Student: The target here is a DUF3718 domain-containing protein from an unclassified Psychrosphaera, and the binder is a nanobody. These are the two chains.
Target sequence: MKSVLTIVLLATMFAPTYVKANDGLAETICSYIEVDNKSRLRKVLKANNIRIRNIYDSVLCDGQTMLRFAITSEANSVGGFIVSKLPVVALNTPESNGKTLVQWADEFGHSASPVVAIARDRMGE
Starting binder sequence: EVQLVESGGGLVQAGESLRLSCAASGSLARFKYAGWYRQPPGKQREGVAAIGSRGGTSYAESVKGRFAISKANAKNTVYLQMNSLRPEDTAVYYCKVGYGDDDYWGQGTQVTVSS

Here is the predicted structure of the unmutated complex.
């Protein structure tokens, strides 16, 4: 029983947290990413004393990390801002599905995204 | 306000090359990125290539190895070298730059590749 429960818990612990967790702040952040509103995103983060690096792993927008969501939303200003706030090691580390941001972008038809170009600038530091 | 002027489009035969230019009114060194987009006839606008402030690049899979994006900060100009052109590359090509909190678009230049 514990080994079966452990396997199920491990599987759920590695699954990304979906956006519908009724966190109004997370929904607000995702809405500002979707419409590429960097100014309002900065304001809501400042008002709540939040750093992107501290919430990146826990906030999902439509089941995607904030950077993947910025790319699929064509939100280049917000995407570039988020890239600038993450540690370089985070950009080089596989995300929840086992792929780095750039690997995912290449596989899923986003290889031309300016956010990918900006991430490569950062990753070459 | 940033103003962008594209040039270098035209009619060419398949297999030929074109070089697009995008002249910017602001300092290109201050841009977060520059990119090229295209809108084929009857289709949605799609990304072609982008370049970051320090030279990191991204390319659509369909143009990889044939197209090269570059910039000359001293001339405030972004380039798209398009080699081995195919009829499916026919589109209006647009320059786009990210500056501050905003993106700016050029008005586009037509590229037509005949077989």
How does the starting design sit on the target?

Tutor: Mostly through CDR2, which runs along the target's stretch from Ser111 to Glu125. The binder's Arg54 forms a salt bridge with the target's Glu125, and the backbone of binder residues 53 to 56 hydrogen-bonds to the target's Asp121. Ser58 hydrogen-bonds to the backbone of the target's Ala112 and Ser113, while Tyr59 pairs backbone to backbone with Ser111. From CDR1, Tyr33 rests on the target's Asn76, Pro114 and Ile118, and Lys32 lies near the target's Lys38, a like charge. From CDR3, Asp101 forms a salt bridge with that same Lys38, while Asp103 lies near the target's Asp36, again a like charge. Numbering simply counts along each chain, not by an antibody scheme. Nothing here is measured: the structures are models, and every verdict on binding is a prediction drawn from how a modelled interface scores. This design is our first baseline.

Student: Trial 1 makes two swaps in CDR2: tyrosine in place of Arg54 and asparagine in place of Gly55. Can you tell me whether predicted binding gets worse or better?

Tutor: Worse, most likely, and the predicted loss is large, so the baseline stays. Arg54 had its salt bridge with the target's Glu125 and contact with Asp121, and both residues gave backbone hydrogen bonds to Asp121. With the swaps, the model finds no placement it can trust. Losing arginine's positive charge beside two acidic residues may be part of it, but the swaps came together, so neither can be blamed alone.

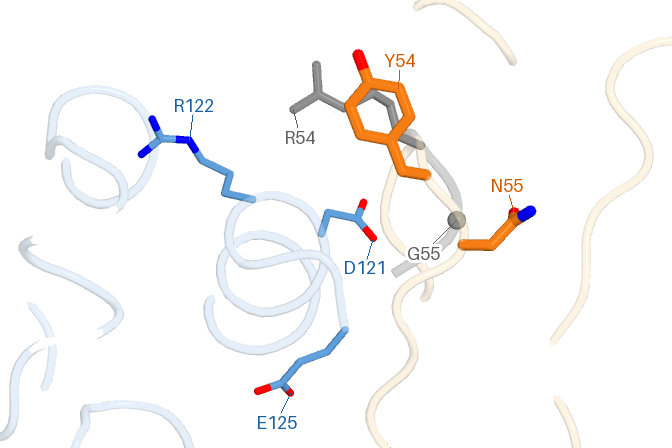
Tyrosine in place of Arg54 and asparagine in place of Gly55, old side chains gray and new ones orange, with the target's Asp121, Arg122 and Glu125 in blue. Throughout, dashed lines are the polar contacts of just the one model drawn; the text follows the consensus of the predictions, so the two can differ.

Student: Trial 2 puts alanine in place of Ser58, also in CDR2. Is it true, as my colleague thinks, that this variant is predicted to bind more poorly than the baseline?

Tutor: No, it is predicted to bind more strongly, a plain gain, and it becomes the new baseline. Ser58 hydrogen-bonded to the backbone of the target's Ala112 and Ser113; Ala58 gives that up but still packs against Ala112, Val116 and Ala117. A likely reason is that a small apolar side chain suits these largely apolar neighbours better than a polar one.

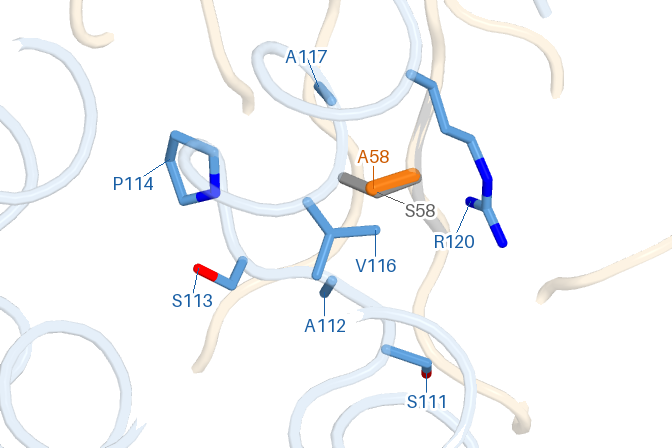
Alanine in place of Ser58, near the target's Ala112, Ser113, Val116 and Ala117.

Student: In trial 3, phenylalanine comes in place of Tyr33 in CDR1. Is predicted binding tightened or loosened?

Tutor: Seemingly neither; the prediction is about level, so the swap is not carried forward. Phe33 still covers the target's Asn76, Pro114 and Ile118. Tyr33's hydrogen bond to Asn76 disappears, but the binder's Asp103 gains one to the same residue, which may balance the account.

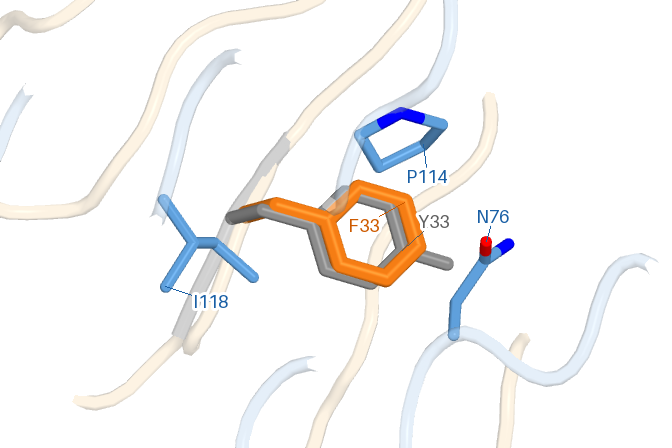
Phenylalanine in place of Tyr33, with the target's Asn76, Pro114 and Ile118.

Student: Trial 4 returns to CDR2, with serine in place of Gly56. Is this variant predicted to bind weaker than the baseline, or stronger?

Tutor: Stronger, most likely, by a plain predicted margin, and it is the new baseline. Gly56 offered only a backbone hydrogen bond to the target's Asp121. Ser56 keeps that, adds side-chain hydrogen bonds to Asp121, including to its backbone, and packs against Arg120 and Asp121. The gain probably comes from a small polar side chain meeting a polar patch.

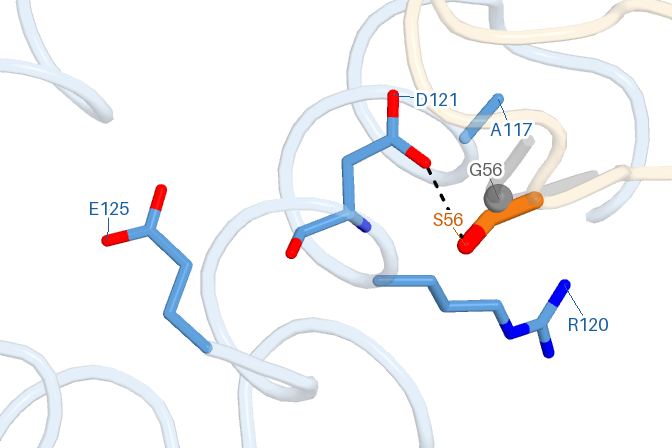
Serine in place of Gly56, with the target's Ala117, Arg120, Asp121 and Glu125.

Student: Trial 5 has leucine in place of Tyr59, at the end of CDR2. Does predicted binding get worse or better?

Tutor: Most likely neither, so the baseline stands. The backbone hydrogen bonds between position 59 and the target's Ser111 are the same before and after. Elsewhere, the binder's Asp101 now packs on the target's Lys38, with no clear predicted benefit. The side chain at 59 seems to matter little because the backbone makes the contact.

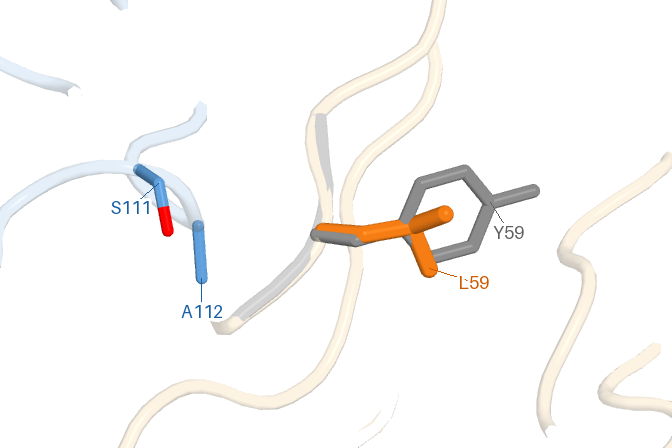
Leucine in place of Tyr59, with the target's Ser111 and Ala112.

Student: Trial 6 tries isoleucine in place of Ser56. My colleague expects it to bind more poorly than the baseline. What is your opinion?

Tutor: Your colleague is right, as far as the prediction goes, and the drop is large. The baseline keeps Ser56, with its hydrogen bonds to the target's Asp121 and its packing on Arg120. For the isoleucine variant, the modelled complex is too uncertain to read any contacts from. Isoleucine cannot hydrogen-bond through its side chain, which probably counts against it beside charged residues.

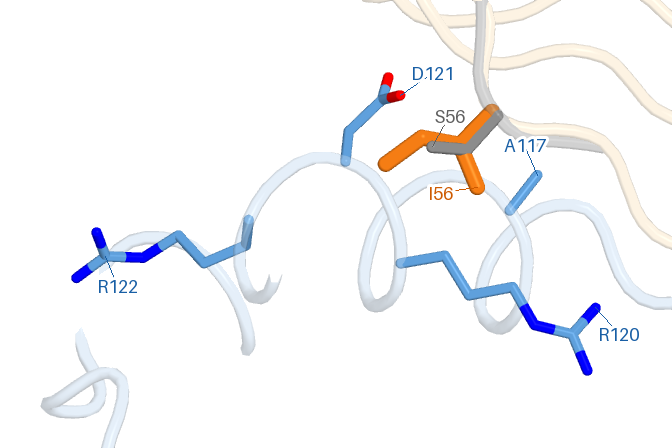
Isoleucine in place of Ser56, laid onto the earlier design's pose, with the target's Ala117, Arg120, Asp121 and Arg122.

Student: Trial 7 combines phenylalanine in place of Tyr33 with tyrosine in place of Ile51 in CDR2. Is predicted binding tightened or loosened?

Tutor: Loosened, by the look of it, and the predicted loss is large; neither swap is kept. Tyr33 touched the target's Asn76, Pro114 and Ile118, while Ile51 only grazed Ala117. The new model gives no reliable pose. Phenylalanine at 33 came out level when tried alone, so suspicion falls on tyrosine at 51, perhaps because it is bulkier, though no trial tests it by itself.

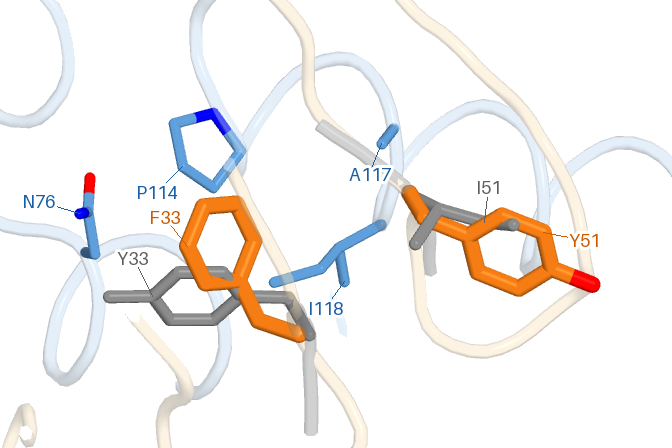
Phenylalanine in place of Tyr33 and tyrosine in place of Ile51, laid onto the earlier design's pose, with the target's Asn76, Pro114, Ala117 and Ile118.

Student: In trial 8, arginine goes in place of Ala50 and leucine in place of Ser56, both in CDR2. Is the prediction weaker than the baseline, or stronger?

Tutor: Weaker, most likely, and by a wide predicted margin, so the baseline holds. Ala50 packs on the target's Pro114, and Ser56 hydrogen-bonds to Asp121. With both replaced, the binder has no dependable modelled position. Leucine, like isoleucine, lacks the polar group that serine offers Asp121, but this pairing cannot say how much of the loss belongs to arginine at 50.

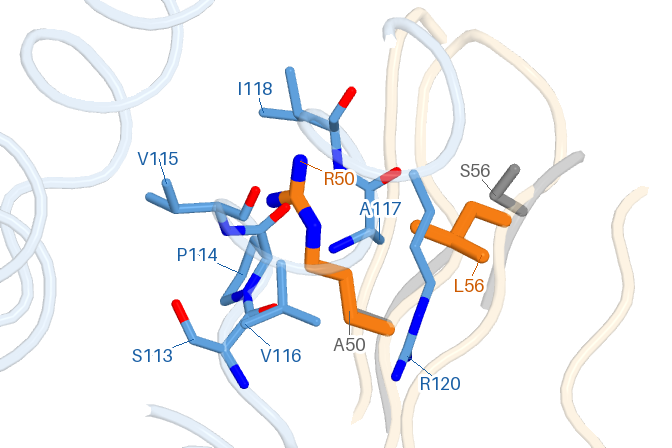
Arginine in place of Ala50 and leucine in place of Ser56, laid onto the earlier design's pose, with the target's Pro114, Ala117 and Arg120 among the residues drawn.

Student: Trial 9 puts aspartate in place of Ser56. Does predicted binding get worse or better?

Tutor: Worse, most likely, with another large predicted drop; serine stays in the baseline. Aspartate is polar and fairly small, yet serine's contacts with the target's Arg120 and Asp121 are not replaced by any that can be read with confidence. The likely trouble is charge: a negative side chain is set beside the negative Asp121.

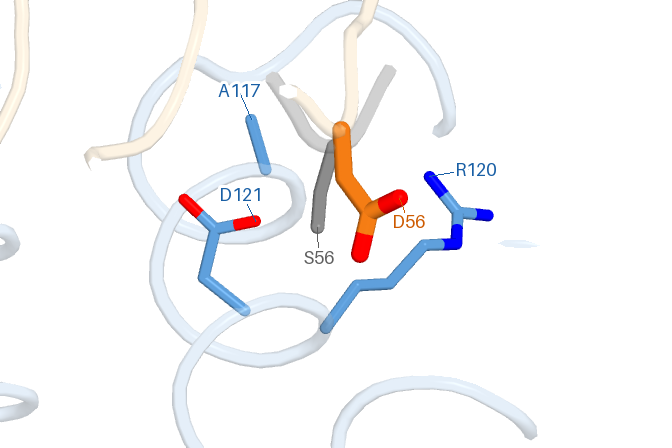
Aspartate in place of Ser56, with the target's Ala117, Arg120 and Asp121.

Student: Trial 10 pairs isoleucine in place of Lys32 in CDR1 with alanine in place of Gly52 in CDR2. Is this predicted to bind more poorly than the baseline, as my colleague thinks?

Tutor: No, it is predicted to bind more strongly, a plain improvement, and both swaps enter the new baseline. Lys32 merely grazed the target's Ile118; Ile32 packs against it. Gly52 had slight contact with Ala117 and Asp121; Ala52 packs on both and on Ile118. The binder's Asp101 also packs on Lys38, and Asp103 hydrogen-bonds to Ser77. Added apolar contact around Ile118 probably helps, but the two swaps' shares cannot be separated.

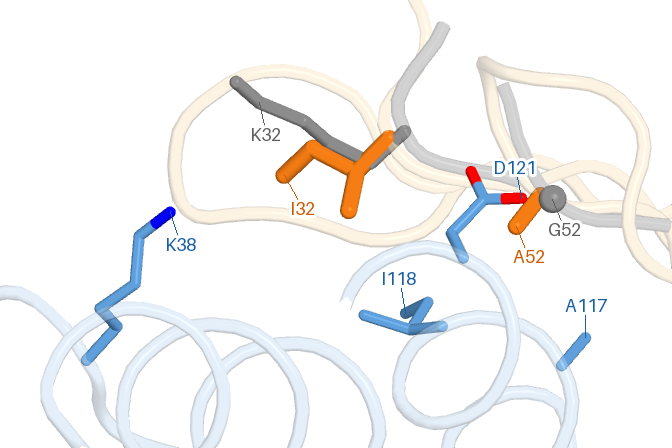
Isoleucine in place of Lys32 and alanine in place of Gly52, with the target's Lys38, Ala117, Ile118 and Asp121.

Student: Trial 11 places leucine in place of Ala50. Is predicted binding tightened or loosened?

Tutor: Loosened, by the look of it, and heavily, so Ala50 remains in the baseline. Alanine packs on the target's Pro114; with leucine, the model cannot settle the complex convincingly. Since leucine is also apolar, size is the likelier problem: the space beside Pro114 may only have room for something small.

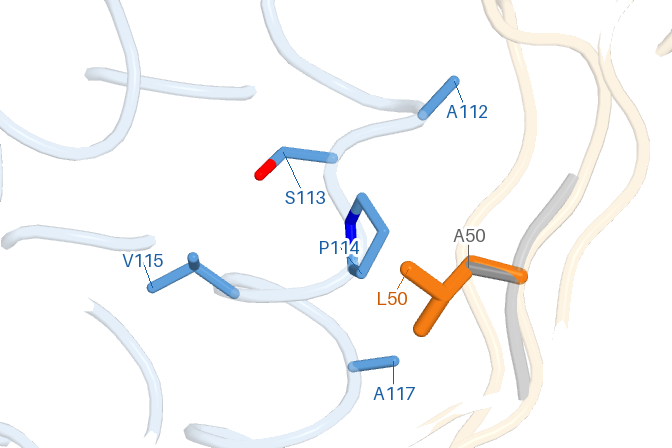
Leucine in place of Ala50, laid onto the earlier design's pose, with the target's Ala112, Ser113, Pro114, Val115 and Ala117.

Student: Trial 12 has glycine in place of Ala52 and glycine in place of Ser56. Is it predicted to bind weaker than the baseline, or stronger?

Tutor: Weaker, most likely, a plain predicted loss, and the baseline is unchanged. Gly52 falls back to slight contact with the target's Ala117 and Asp121, and Gly56 keeps only its backbone hydrogen bond to Asp121. The binder's Tyr37 and Asp103 also lose hydrogen bonds, to Asn76 and Ser77. Missing side-chain contact is the natural explanation, though the swaps' shares stay unresolved.

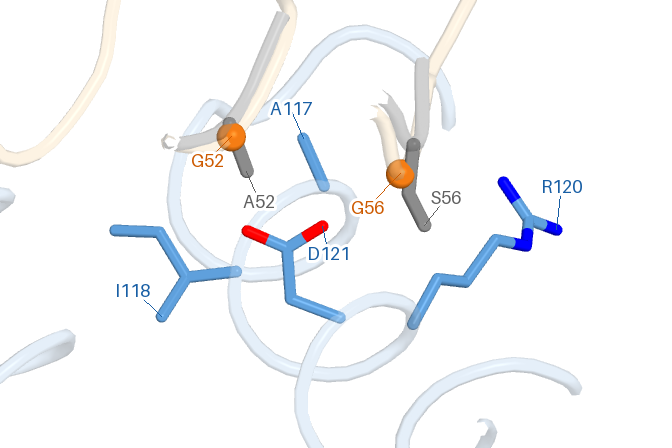
Glycine in place of Ala52 and glycine in place of Ser56, with the target's Ala117, Ile118, Arg120 and Asp121.

Student: In trial 13, isoleucine comes in place of Ser53 in CDR2. Is the prediction worse or better?

Tutor: Most likely neither, and the baseline keeps serine. Position 53 gives the target's Asp121 a backbone hydrogen bond, and that survives the swap. The side chain shows no contact of its own in either model, which probably explains the level result.

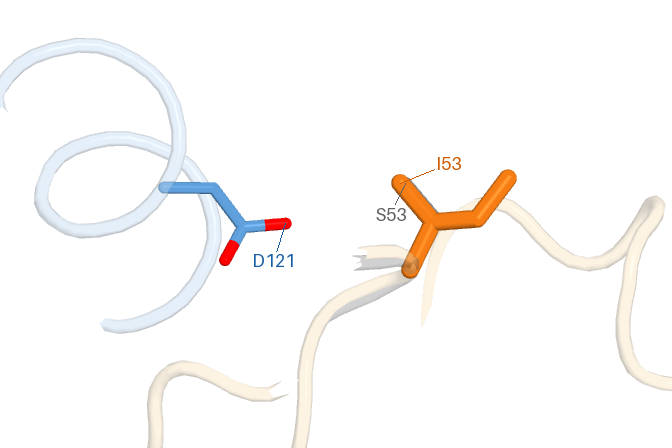
Isoleucine in place of Ser53, with the target's Asp121.

Student: Trial 14 tries phenylalanine in place of Tyr59. Is it predicted to bind more poorly than the baseline, as my colleague believes?

Tutor: No, predicted binding is comparable, so nothing is carried forward. The backbone hydrogen bonds to the target's Ser111 are unchanged, and losing tyrosine's hydroxyl seems to cost nothing.

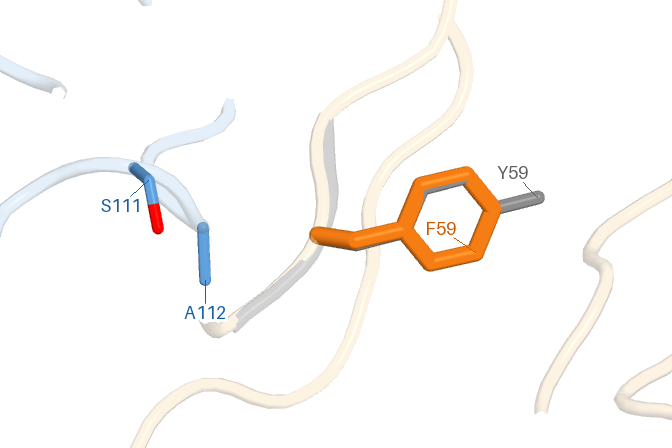
Phenylalanine in place of Tyr59, with the target's Ser111 and Ala112.

Student: Trial 15 stays at that position, with glycine in place of Tyr59. Is predicted binding tightened or loosened?

Tutor: Seemingly neither; the prediction is again about level, and the baseline stands. Even with no side chain, the backbone hydrogen bonds to the target's Ser111 remain, which fits the idea that the backbone does the work here.

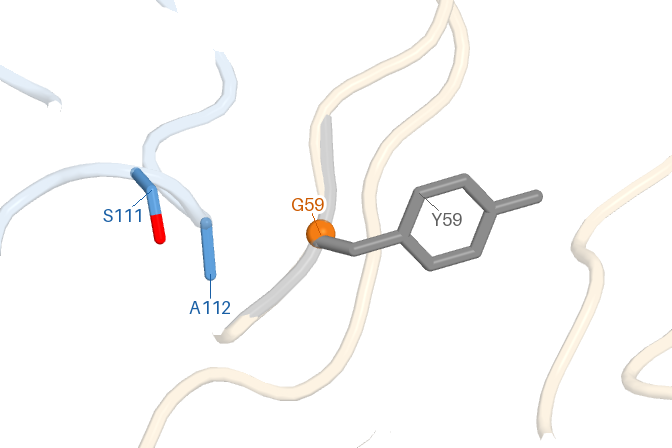
Glycine in place of Tyr59, with the target's Ser111 and Ala112.

Student: Trial 16 joins serine in place of Tyr33 with arginine in place of Lys96 in CDR3. Is the prediction weaker than the baseline, or stronger?

Tutor: Weaker, most likely, and by a large predicted margin, so neither swap is kept. Ser33 holds on to the target's Ile118 but loses Asn76 and Pro114. Arg96 packs on those two, where Lys96 only brushed Asn76, and the binder's Asp101 newly packs on the target's Ser39. These gains evidently do not compensate. Loss of the aromatic ring at 33 is a plausible cause, but arginine's part is not isolated.

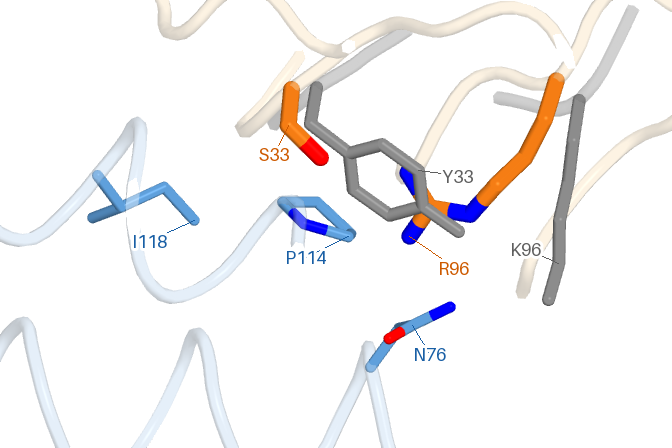
Serine in place of Tyr33 and arginine in place of Lys96, with the target's Asn76, Pro114 and Ile118.

Student: Trial 17 has phenylalanine in place of Ser56 and leucine in place of Asp102 in CDR3. Does predicted binding get worse or better?

Tutor: Worse, most likely, a plain loss, and the baseline stays. Phe56 packs on the target's Arg120, Asp121 and Gly124 and keeps the backbone hydrogen bond to Asp121, but serine's side-chain hydrogen bonds are gone. That loss may outweigh the added packing. Position 102 only skims the target's Ser77 before and after, so its contacts explain little, though its effect is not tested alone.

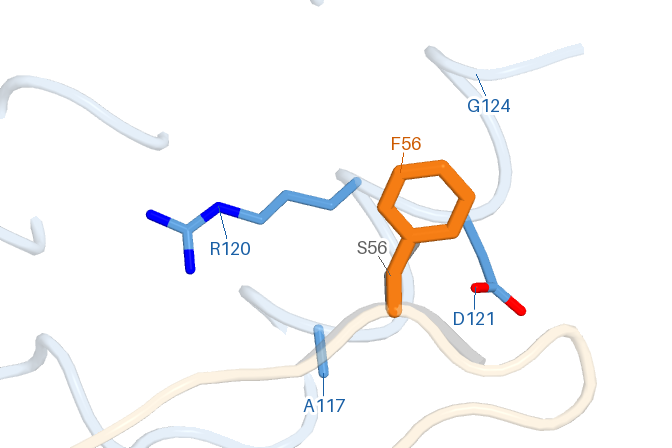
Phenylalanine in place of Ser56, with the target's Ala117, Arg120, Asp121 and Gly124.

Student: Which design comes out best overall, then?

Tutor: The one from trial 10, carrying Ile32, Ala52, Ser56 and Ala58. It is predicted to bind far better than the starting design, with a confident modelled interface.
Final binder sequence: EVQLVESGGGLVQAGESLRLSCAASGSLARFIYAGWYRQPPGKQREGVAAIASRGSTAYAESVKGRFAISKANAKNTVYLQMNSLRPEDTAVYYCKVGYGDDDYWGQGTQVTVSS

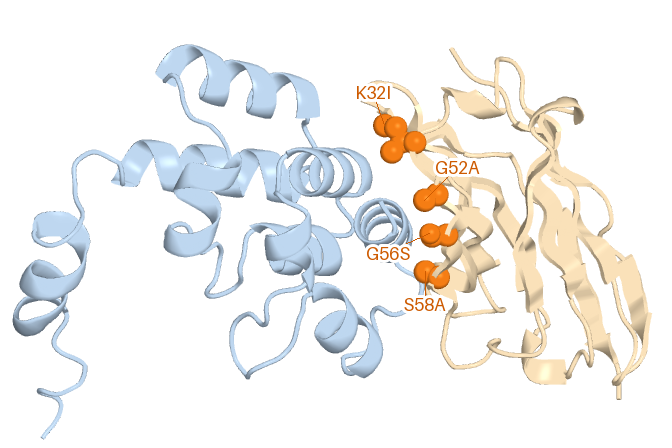
The whole final complex, target pale blue and binder pale orange, with the side chains that differ from the start as orange spheres.

Student: What does this target want from a binder?

Tutor: The predictions favor a CDR2 that lies close along the target's 111 to 125 stretch, with small side chains at positions 50, 52, 56 and 58. Position 56 is the most exacting: serine suits the target's Asp121, glycine gives less, and aspartate or isoleucine is best avoided; leucine and phenylalanine also fared badly, though only alongside other swaps. Position 58 favors alanine over serine against the target's Ala112, Val116 and Ala117. Position 50 favors alanine beside Pro114, and leucine there looks too big. Ile32 and Ala52 are favored as a pair near Ile118, their separate worth unknown. Position 33 accepts tyrosine or phenylalanine, so an aromatic ring is the safer choice for Asn76, Pro114 and Ile118. Keeping Arg54 and Gly55 near Asp121 and Glu125 is prudent, though they were only changed together. Positions 53 and 59 work through their backbones and tolerate the side chains tried, which leaves them free for other needs. In CDR3, Asp101 forms salt bridges with the target's Lys38 and Arg42 in the final model, a sensible match of charges to preserve, although no trial changes it.